The target is a DUF982 domain-containing protein, or possibly one domain of it, and the binder is a nanobody.

Target sequence: MADKRFATPLYVADGPRMIREIACLEDAIDFLETLREPVNGTVHDTALKACYRAASGLLAIEHGRRAFESFAMMSRLLEDVPPQPWKIPQEAGAGGGAAA

Starting nanobody: QVQLVESGGGLVQAGGSLRLSCAASGRTDSILAIGWFRQAPGKEREIVGAINWNADITYYADSVRGRVTISRDYAQNTVYLQMNSLKPEDTAVYYCAARTKERSGSIYSPGAYAYWGQGTQVTVSS

The site is mostly helical. One stretch of the target presents acidic Glu26, Asp30 and Glu33 alongside Ile29, and another presents Asp45, Leu48, Lys49, Tyr52, Arg53, Ala55 and Ser56. The nanobody's CDR3 faces the first, and its CDR2 mainly the second. Residues are numbered sequentially along each chain, not by an antibody scheme. All structures and binding changes here are computed, and none is measured in the lab.

Each trial makes substitutions in the working design, the best nanobody so far.

Q: Is S104N predicted to be harmful or helpful to the complex?

A: Very harmful. The binder's Ser104, in CDR3, only grazes target Asp30, yet with asparagine the complex has no reliable modelled arrangement. So slight a contact does not explain the loss. The starting nanobody remains the working design.

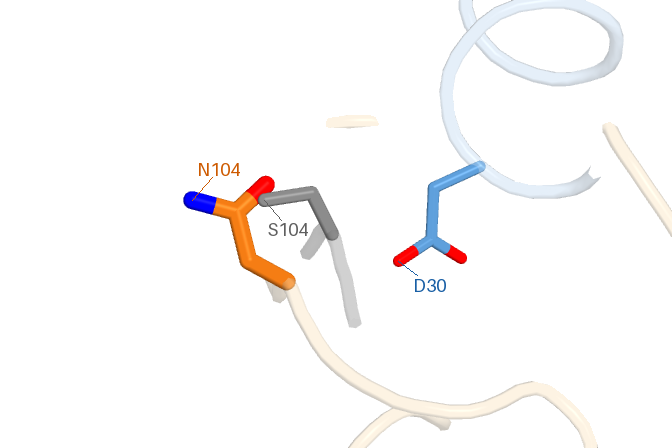
S104N near target Asp30, with the old side chain gray, the new one orange and target residues blue. Here and below, any dashes link polar atoms that lie close in one sampled model; the discussion ignores those that don't recur across predictions.

Q: Does A33I/Y108F strengthen the binder's modelled hold on the target?

A: No, predicted binding gets much weaker, and both are discarded. The binder's Ala33, in CDR1, lies at the edge of target Glu33 and Tyr52, while its Tyr108, in CDR3, rests against target Glu26. The variant cannot be placed confidently. A branched isoleucine may crowd position 33, but this trial cannot separate the substitutions.

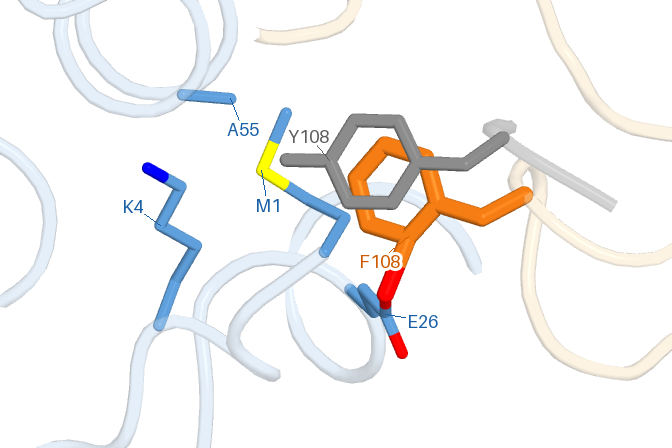
Y108F with target Met1, Lys4, Glu26 and Ala55.

Q: Can A55V be regarded as beneficial for engaging the target?

A: Yes, the predicted benefit is large. The binder's Ala55, in CDR2, has no consistent partner, whereas valine reaches target Asp45, Leu48 and Lys49. The binder's Ile57 also gains contact with target Arg53. Valine's extra methyl groups probably cover the leucine and the nonpolar stem of the lysine. This becomes the working design.

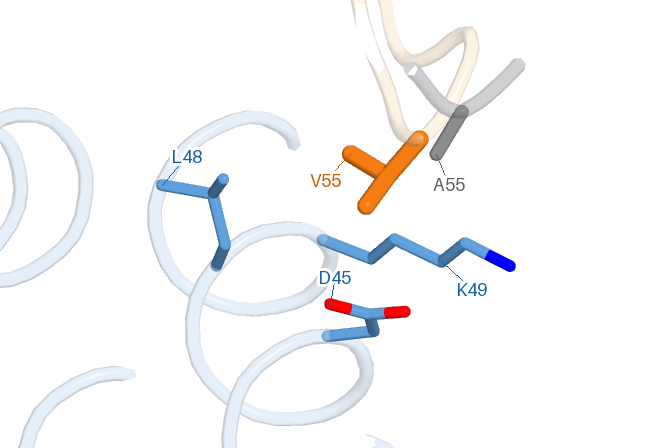
A55V with target Asp45, Leu48 and Lys49.

Q: Is Y59T/Y108F expected to bring a gain of affinity?

A: Yes, predicted affinity improves. The binder's Tyr59, in CDR2, lies against target Tyr52, Ala55 and Ser56. Threonine keeps the Tyr52 contact and hydrogen-bonds to the backbone of Tyr52 and Ser56. The binder's Phe108 retains target Glu26 and adds nonpolar Ala55, while its Ile107 gains target Tyr52.

Both substitutions are kept, though neither can be credited alone. Since Phe108 is acceptable here, A33I becomes the likelier cause of the earlier loss.

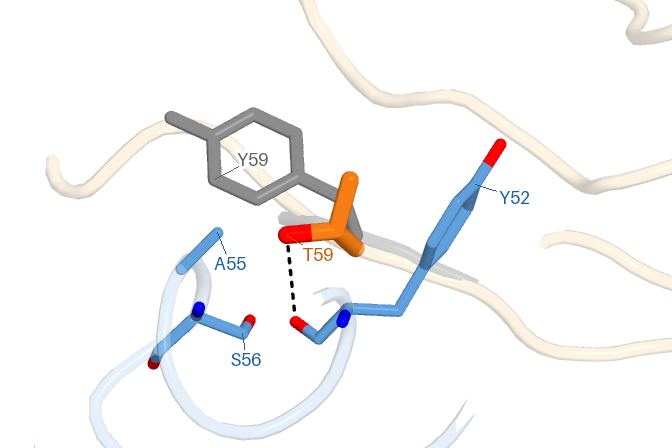
Y59T with target Tyr52, Ala55 and Ser56.

Q: Would N52A/V55S/R103Q make a stronger or a weaker candidate?

A: Much weaker, the prediction suggests, and it is dropped. The binder's Asn52, in CDR2, hydrogen-bonds to target Glu33 and touches Leu48 and Tyr52. Alanine cannot make that bond, and serine lacks the nonpolar bulk of the binder's Val55. Its Arg103, in CDR3, only brushes target Thr34. No dependable pose emerges, and the CDR2 changes are the more plausible causes.

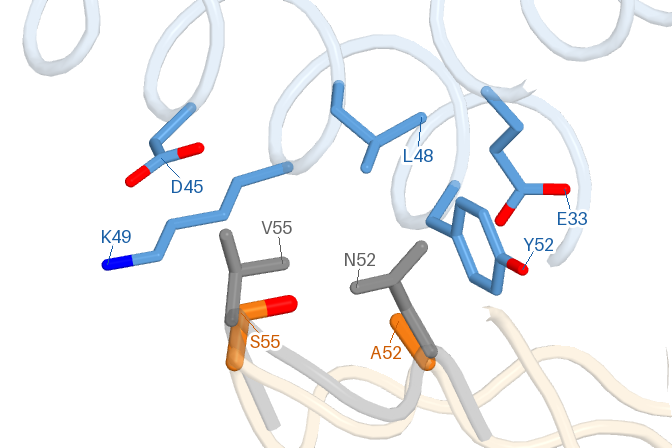
N52A and V55S with target Glu33, Asp45, Leu48, Lys49 and Tyr52.

Q: Is I57Y harmful or helpful to the modelled complex?

A: Very harmful, so Ile57 stays. This CDR2 residue sits against target Lys49, Tyr52 and Arg53. Tyrosine trades Arg53 for Leu48, and the binder's Val55 loses its contacts with target Asp45, Leu48 and Lys49. The large ring apparently displaces its neighbour, and a new contact between binder Ile47 and target Met1 does not compensate.

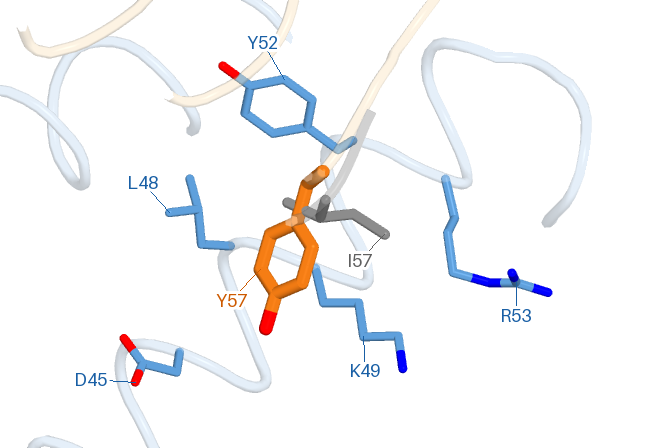
I57Y with target Asp45, Leu48, Lys49, Tyr52 and Arg53.

Q: Does A50F/N52L/I107R strengthen predicted binding?

A: No, it gets much weaker, and the nanobody sits differently on the target. In CDR2, Ala50 skims target Tyr52, but phenylalanine finds no stable partner. Binder Leu52 cannot make asparagine's bond to target Glu33 and ends up against Glu26. In CDR3, Arg107 replaces isoleucine's contacts with target Ile29 and Tyr52 by contacts with Glu26 and Asp30 and a salt bridge to Asp27. That bridge evidently does not make up for the lost arrangement, and nothing is kept.

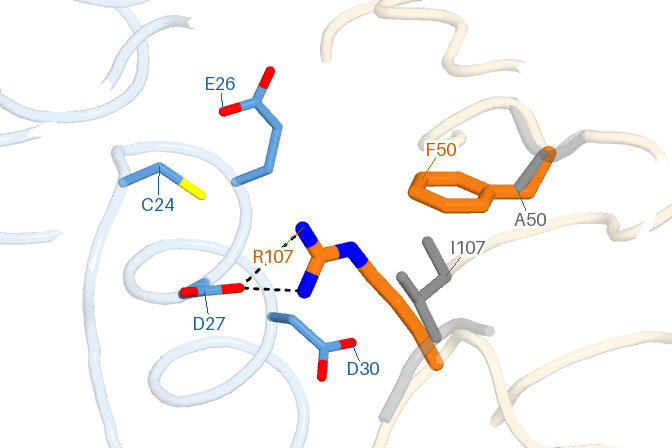
I107R and A50F, with the designs superimposed, and target Cys24, Glu26, Asp27 and Asp30.

Q: Can A33W/V55N/T58E be regarded as beneficial?

A: No, it is predicted to be highly detrimental and is set aside. No convincing pose is found. Tryptophan may be too large for binder position 33, and asparagine too polar to replace Val55 against target Leu48. The binder's Thr58, in CDR2, hardly meets target Tyr52, so the glutamate's role is unclear.

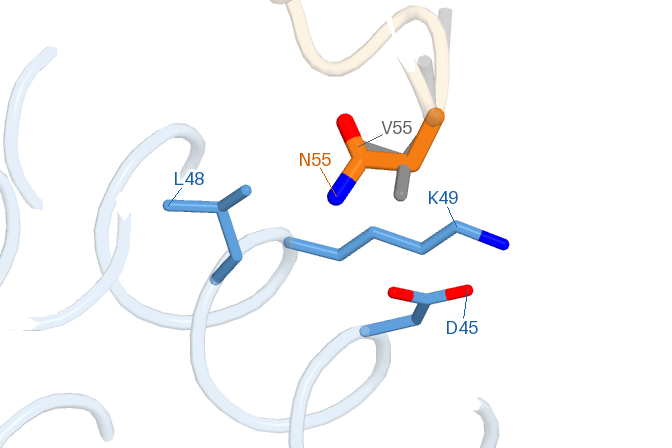
V55N, with the designs superimposed, and target Asp45, Leu48 and Lys49.

Q: Is I57V a gain-of-affinity substitution?

A: No, predicted affinity is essentially unchanged. Valine, one carbon shorter, meets the same target residues as isoleucine: Lys49, Tyr52 and Arg53. Taken with the tyrosine result, this suggests that the position suits a compact, branched hydrophobic side chain. The working design keeps Ile57.

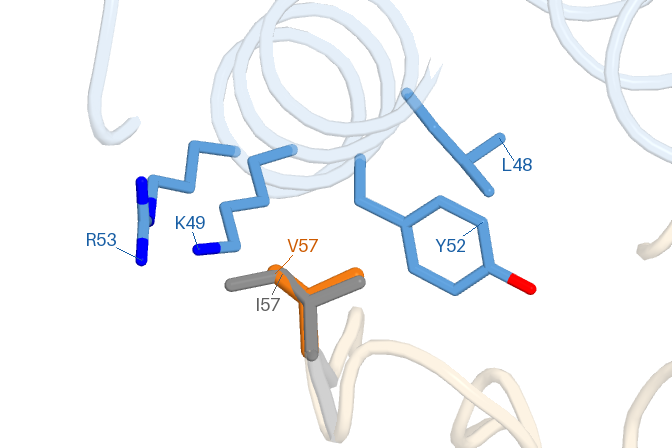
I57V with target Leu48, Lys49, Tyr52 and Arg53.

Q: Would the G105E variant be a stronger or a weaker candidate?

A: Weaker, according to the prediction, so glycine stays. This CDR3 position keeps its backbone hydrogen bond to target Asp30, and the binder's Ser104 gains a bond to the same aspartate, while its Lys101 loses one to the backbone of target Leu35. The new negative charge beside an acidic helix is a plausible cost, as is the loss of glycine's flexibility.

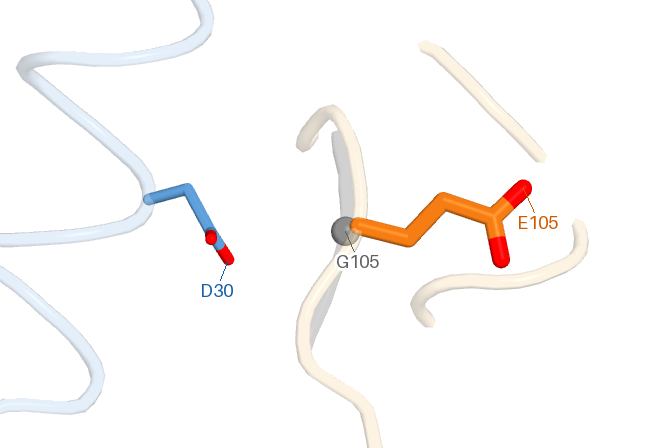
G105E with target Asp30.

Q: Is N52A/S106N expected to harm or help the complex?

A: It is expected to do great harm, and it is rejected. The binder's Asn52 hydrogen-bonds to target Glu33, and its Ser106, in CDR3, to target Glu26. With both replaced, the modelled placement becomes unreliable. Every replacement of Asn52 so far accompanies a large loss, though always alongside other substitutions.

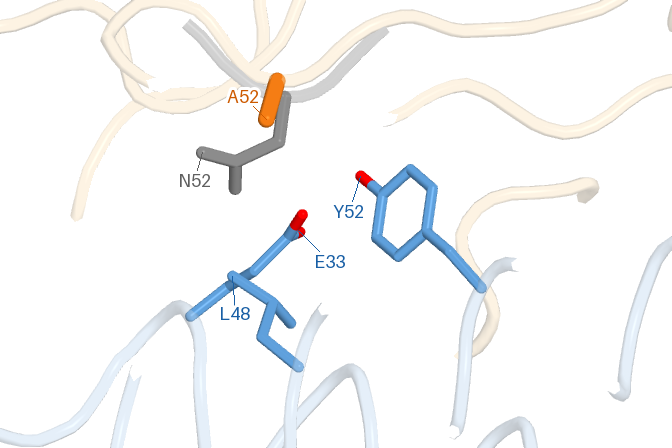
N52A, with the designs superimposed, and target Glu33, Leu48 and Tyr52.

Q: Does T59Y/S106N strengthen the binder's hold?

A: No, predicted binding stays roughly where it was, and the working design stands. The restored Tyr59 exchanges threonine's hydrogen bonds for packing against target Tyr52, Ala55 and Ser56. Binder Asn106 still touches target Glu26 but lacks serine's hydrogen bond, and binder Lys101 loses its bond to target Leu35. Because S106N is tolerated here, N52A is the likelier cause of the preceding loss.

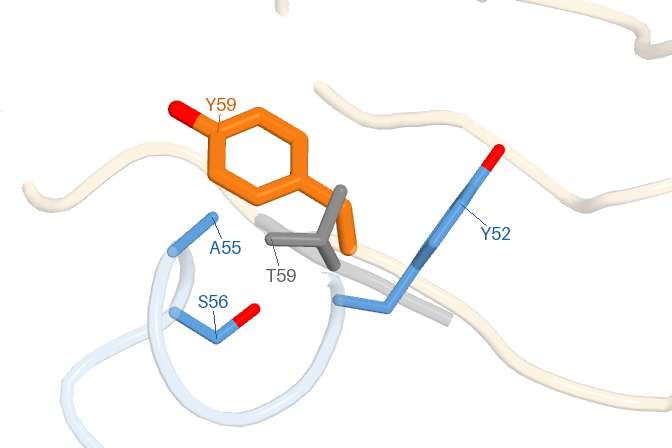
T59Y with target Tyr52, Ala55 and Ser56.

Q: Can T58S/S104P/I107P be regarded as beneficial?

A: No, it is computed to be inconsequential and is not adopted. Binder positions 58 and 104 remain marginal contacts. Pro107 keeps isoleucine's nonpolar contact with target Ile29 and swaps Tyr52 for Glu26. Elsewhere, binder Leu32 reaches target Thr34, and binder Thr59 gains a hydrogen bond to target Ser56. Proline is thus accommodated at 104 in this combination, so asparagine's earlier effect probably does not reflect a strict need for serine.

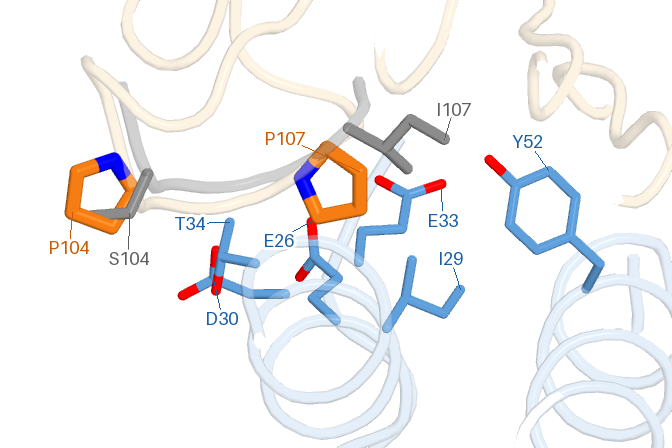
I107P and S104P with target Glu26, Ile29, Asp30, Glu33, Thr34 and Tyr52.

Q: Is N52Q/I57R/R99A expected to bring a gain of affinity?

A: No, it sharply reduces predicted affinity, leaves no trustworthy pose and is discarded. Alanine removes the salt bridges from the binder's Arg99, in CDR3, to target Asp30 and Glu33. Arginine at 57 brings positive charge toward target Lys49 and Arg53, and glutamine at 52 may be too long to reproduce asparagine's bond to target Glu33. Any of these could contribute.

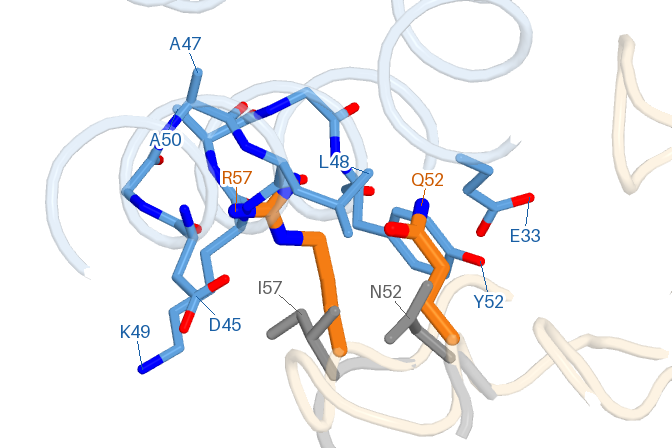
N52Q and I57R, with the designs superimposed, and target residues including Glu33, Leu48, Lys49 and Tyr52.

Q: Would A50Y/V55Q make a stronger or a weaker candidate?

A: Much weaker in the model, so neither is kept. Unlike alanine, binder Tyr50 hydrogen-bonds to target Glu33 and presses against it and Tyr52. Binder Gln55 hydrogen-bonds to target Asp45 but gives up valine's packing. Nearby contacts shift too: the binder's Ile57 trades target Arg53 for Leu48, and its Thr59 and Tyr60 lose bonds to target Tyr52 and Ser56, respectively. The new polar contacts appear not to repay the disturbed fit.

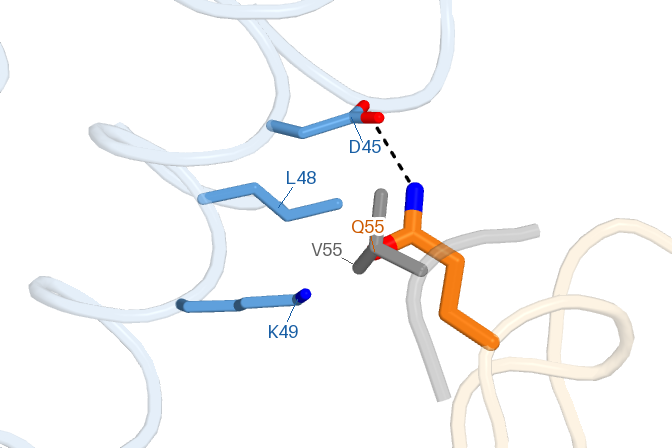
V55Q with target Asp45, Leu48 and Lys49.

Q: Is A33S/T59Y/S106N harmful or helpful to the modelled complex?

A: Helpful, and it becomes the working design. Binder Tyr59 again lies against target Tyr52, Ala55 and Ser56, Asn106 touches target Glu26, and Lys101 loses its bond to target Leu35. Since T59Y/S106N alone is neutral, the gain points to A33S in this setting. Serine, like alanine, only skirts target Glu33 and Tyr52, so its effect may be indirect: binder Leu32 now meets target Glu33, and binder Ser104 hydrogen-bonds to target Asp30.

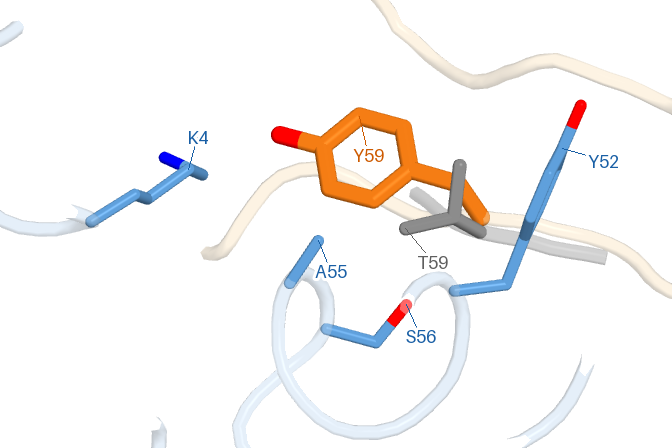
T59Y with target Lys4, Tyr52, Ala55 and Ser56.

This design is the best overall, with a confidently modelled interface and far better predicted binding than the start. It carries A33S/A55V/S106N/Y108F, with position 59 back to tyrosine.

Final nanobody: QVQLVESGGGLVQAGGSLRLSCAASGRTDSILSIGWFRQAPGKEREIVGAINWNVDITYYADSVRGRVTISRDYAQNTVYLQMNSLKPEDTAVYYCAARTKERSGNIFSPGAYAYWGQGTQVTVSS

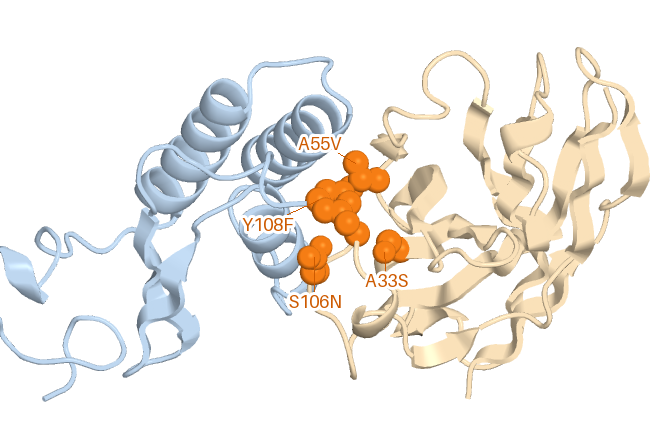
The final complex, with the target pale blue, the binder pale orange and side chains that differ from the start as orange spheres.

Against the target's Leu48, Lys49, Tyr52 and Arg53, the predictions favor compact hydrophobic side chains: valine at binder position 55, the clearest single gain, and isoleucine or valine at 57. Tyrosine or threonine can serve at 59, beside the hydrogen bonds from framework Tyr60 and Arg65 to target Ser56.

On the acidic helix, they favor keeping the binder's Asn52 bonded to target Glu33, Arg99 paired with target Asp30 and Glu33, and Gly105 next to target Asp30, although Asn52 and Arg99 are only ever changed in combination. The favored designs also have a small residue at 33, preferably serine, a nonpolar one at 107 against target Ile29, and Phe108 against target Lys4, Glu26 and Ala55.

The predictions argue against tyrosine at 57, asparagine at 104 and glutamate at 105. With less certainty, because other substitutions accompany them, they also disfavor bulky residues at 33 or 50 and polar ones at 55. A new hydrogen bond or salt bridge is not expected to pay if it disrupts the packing around it.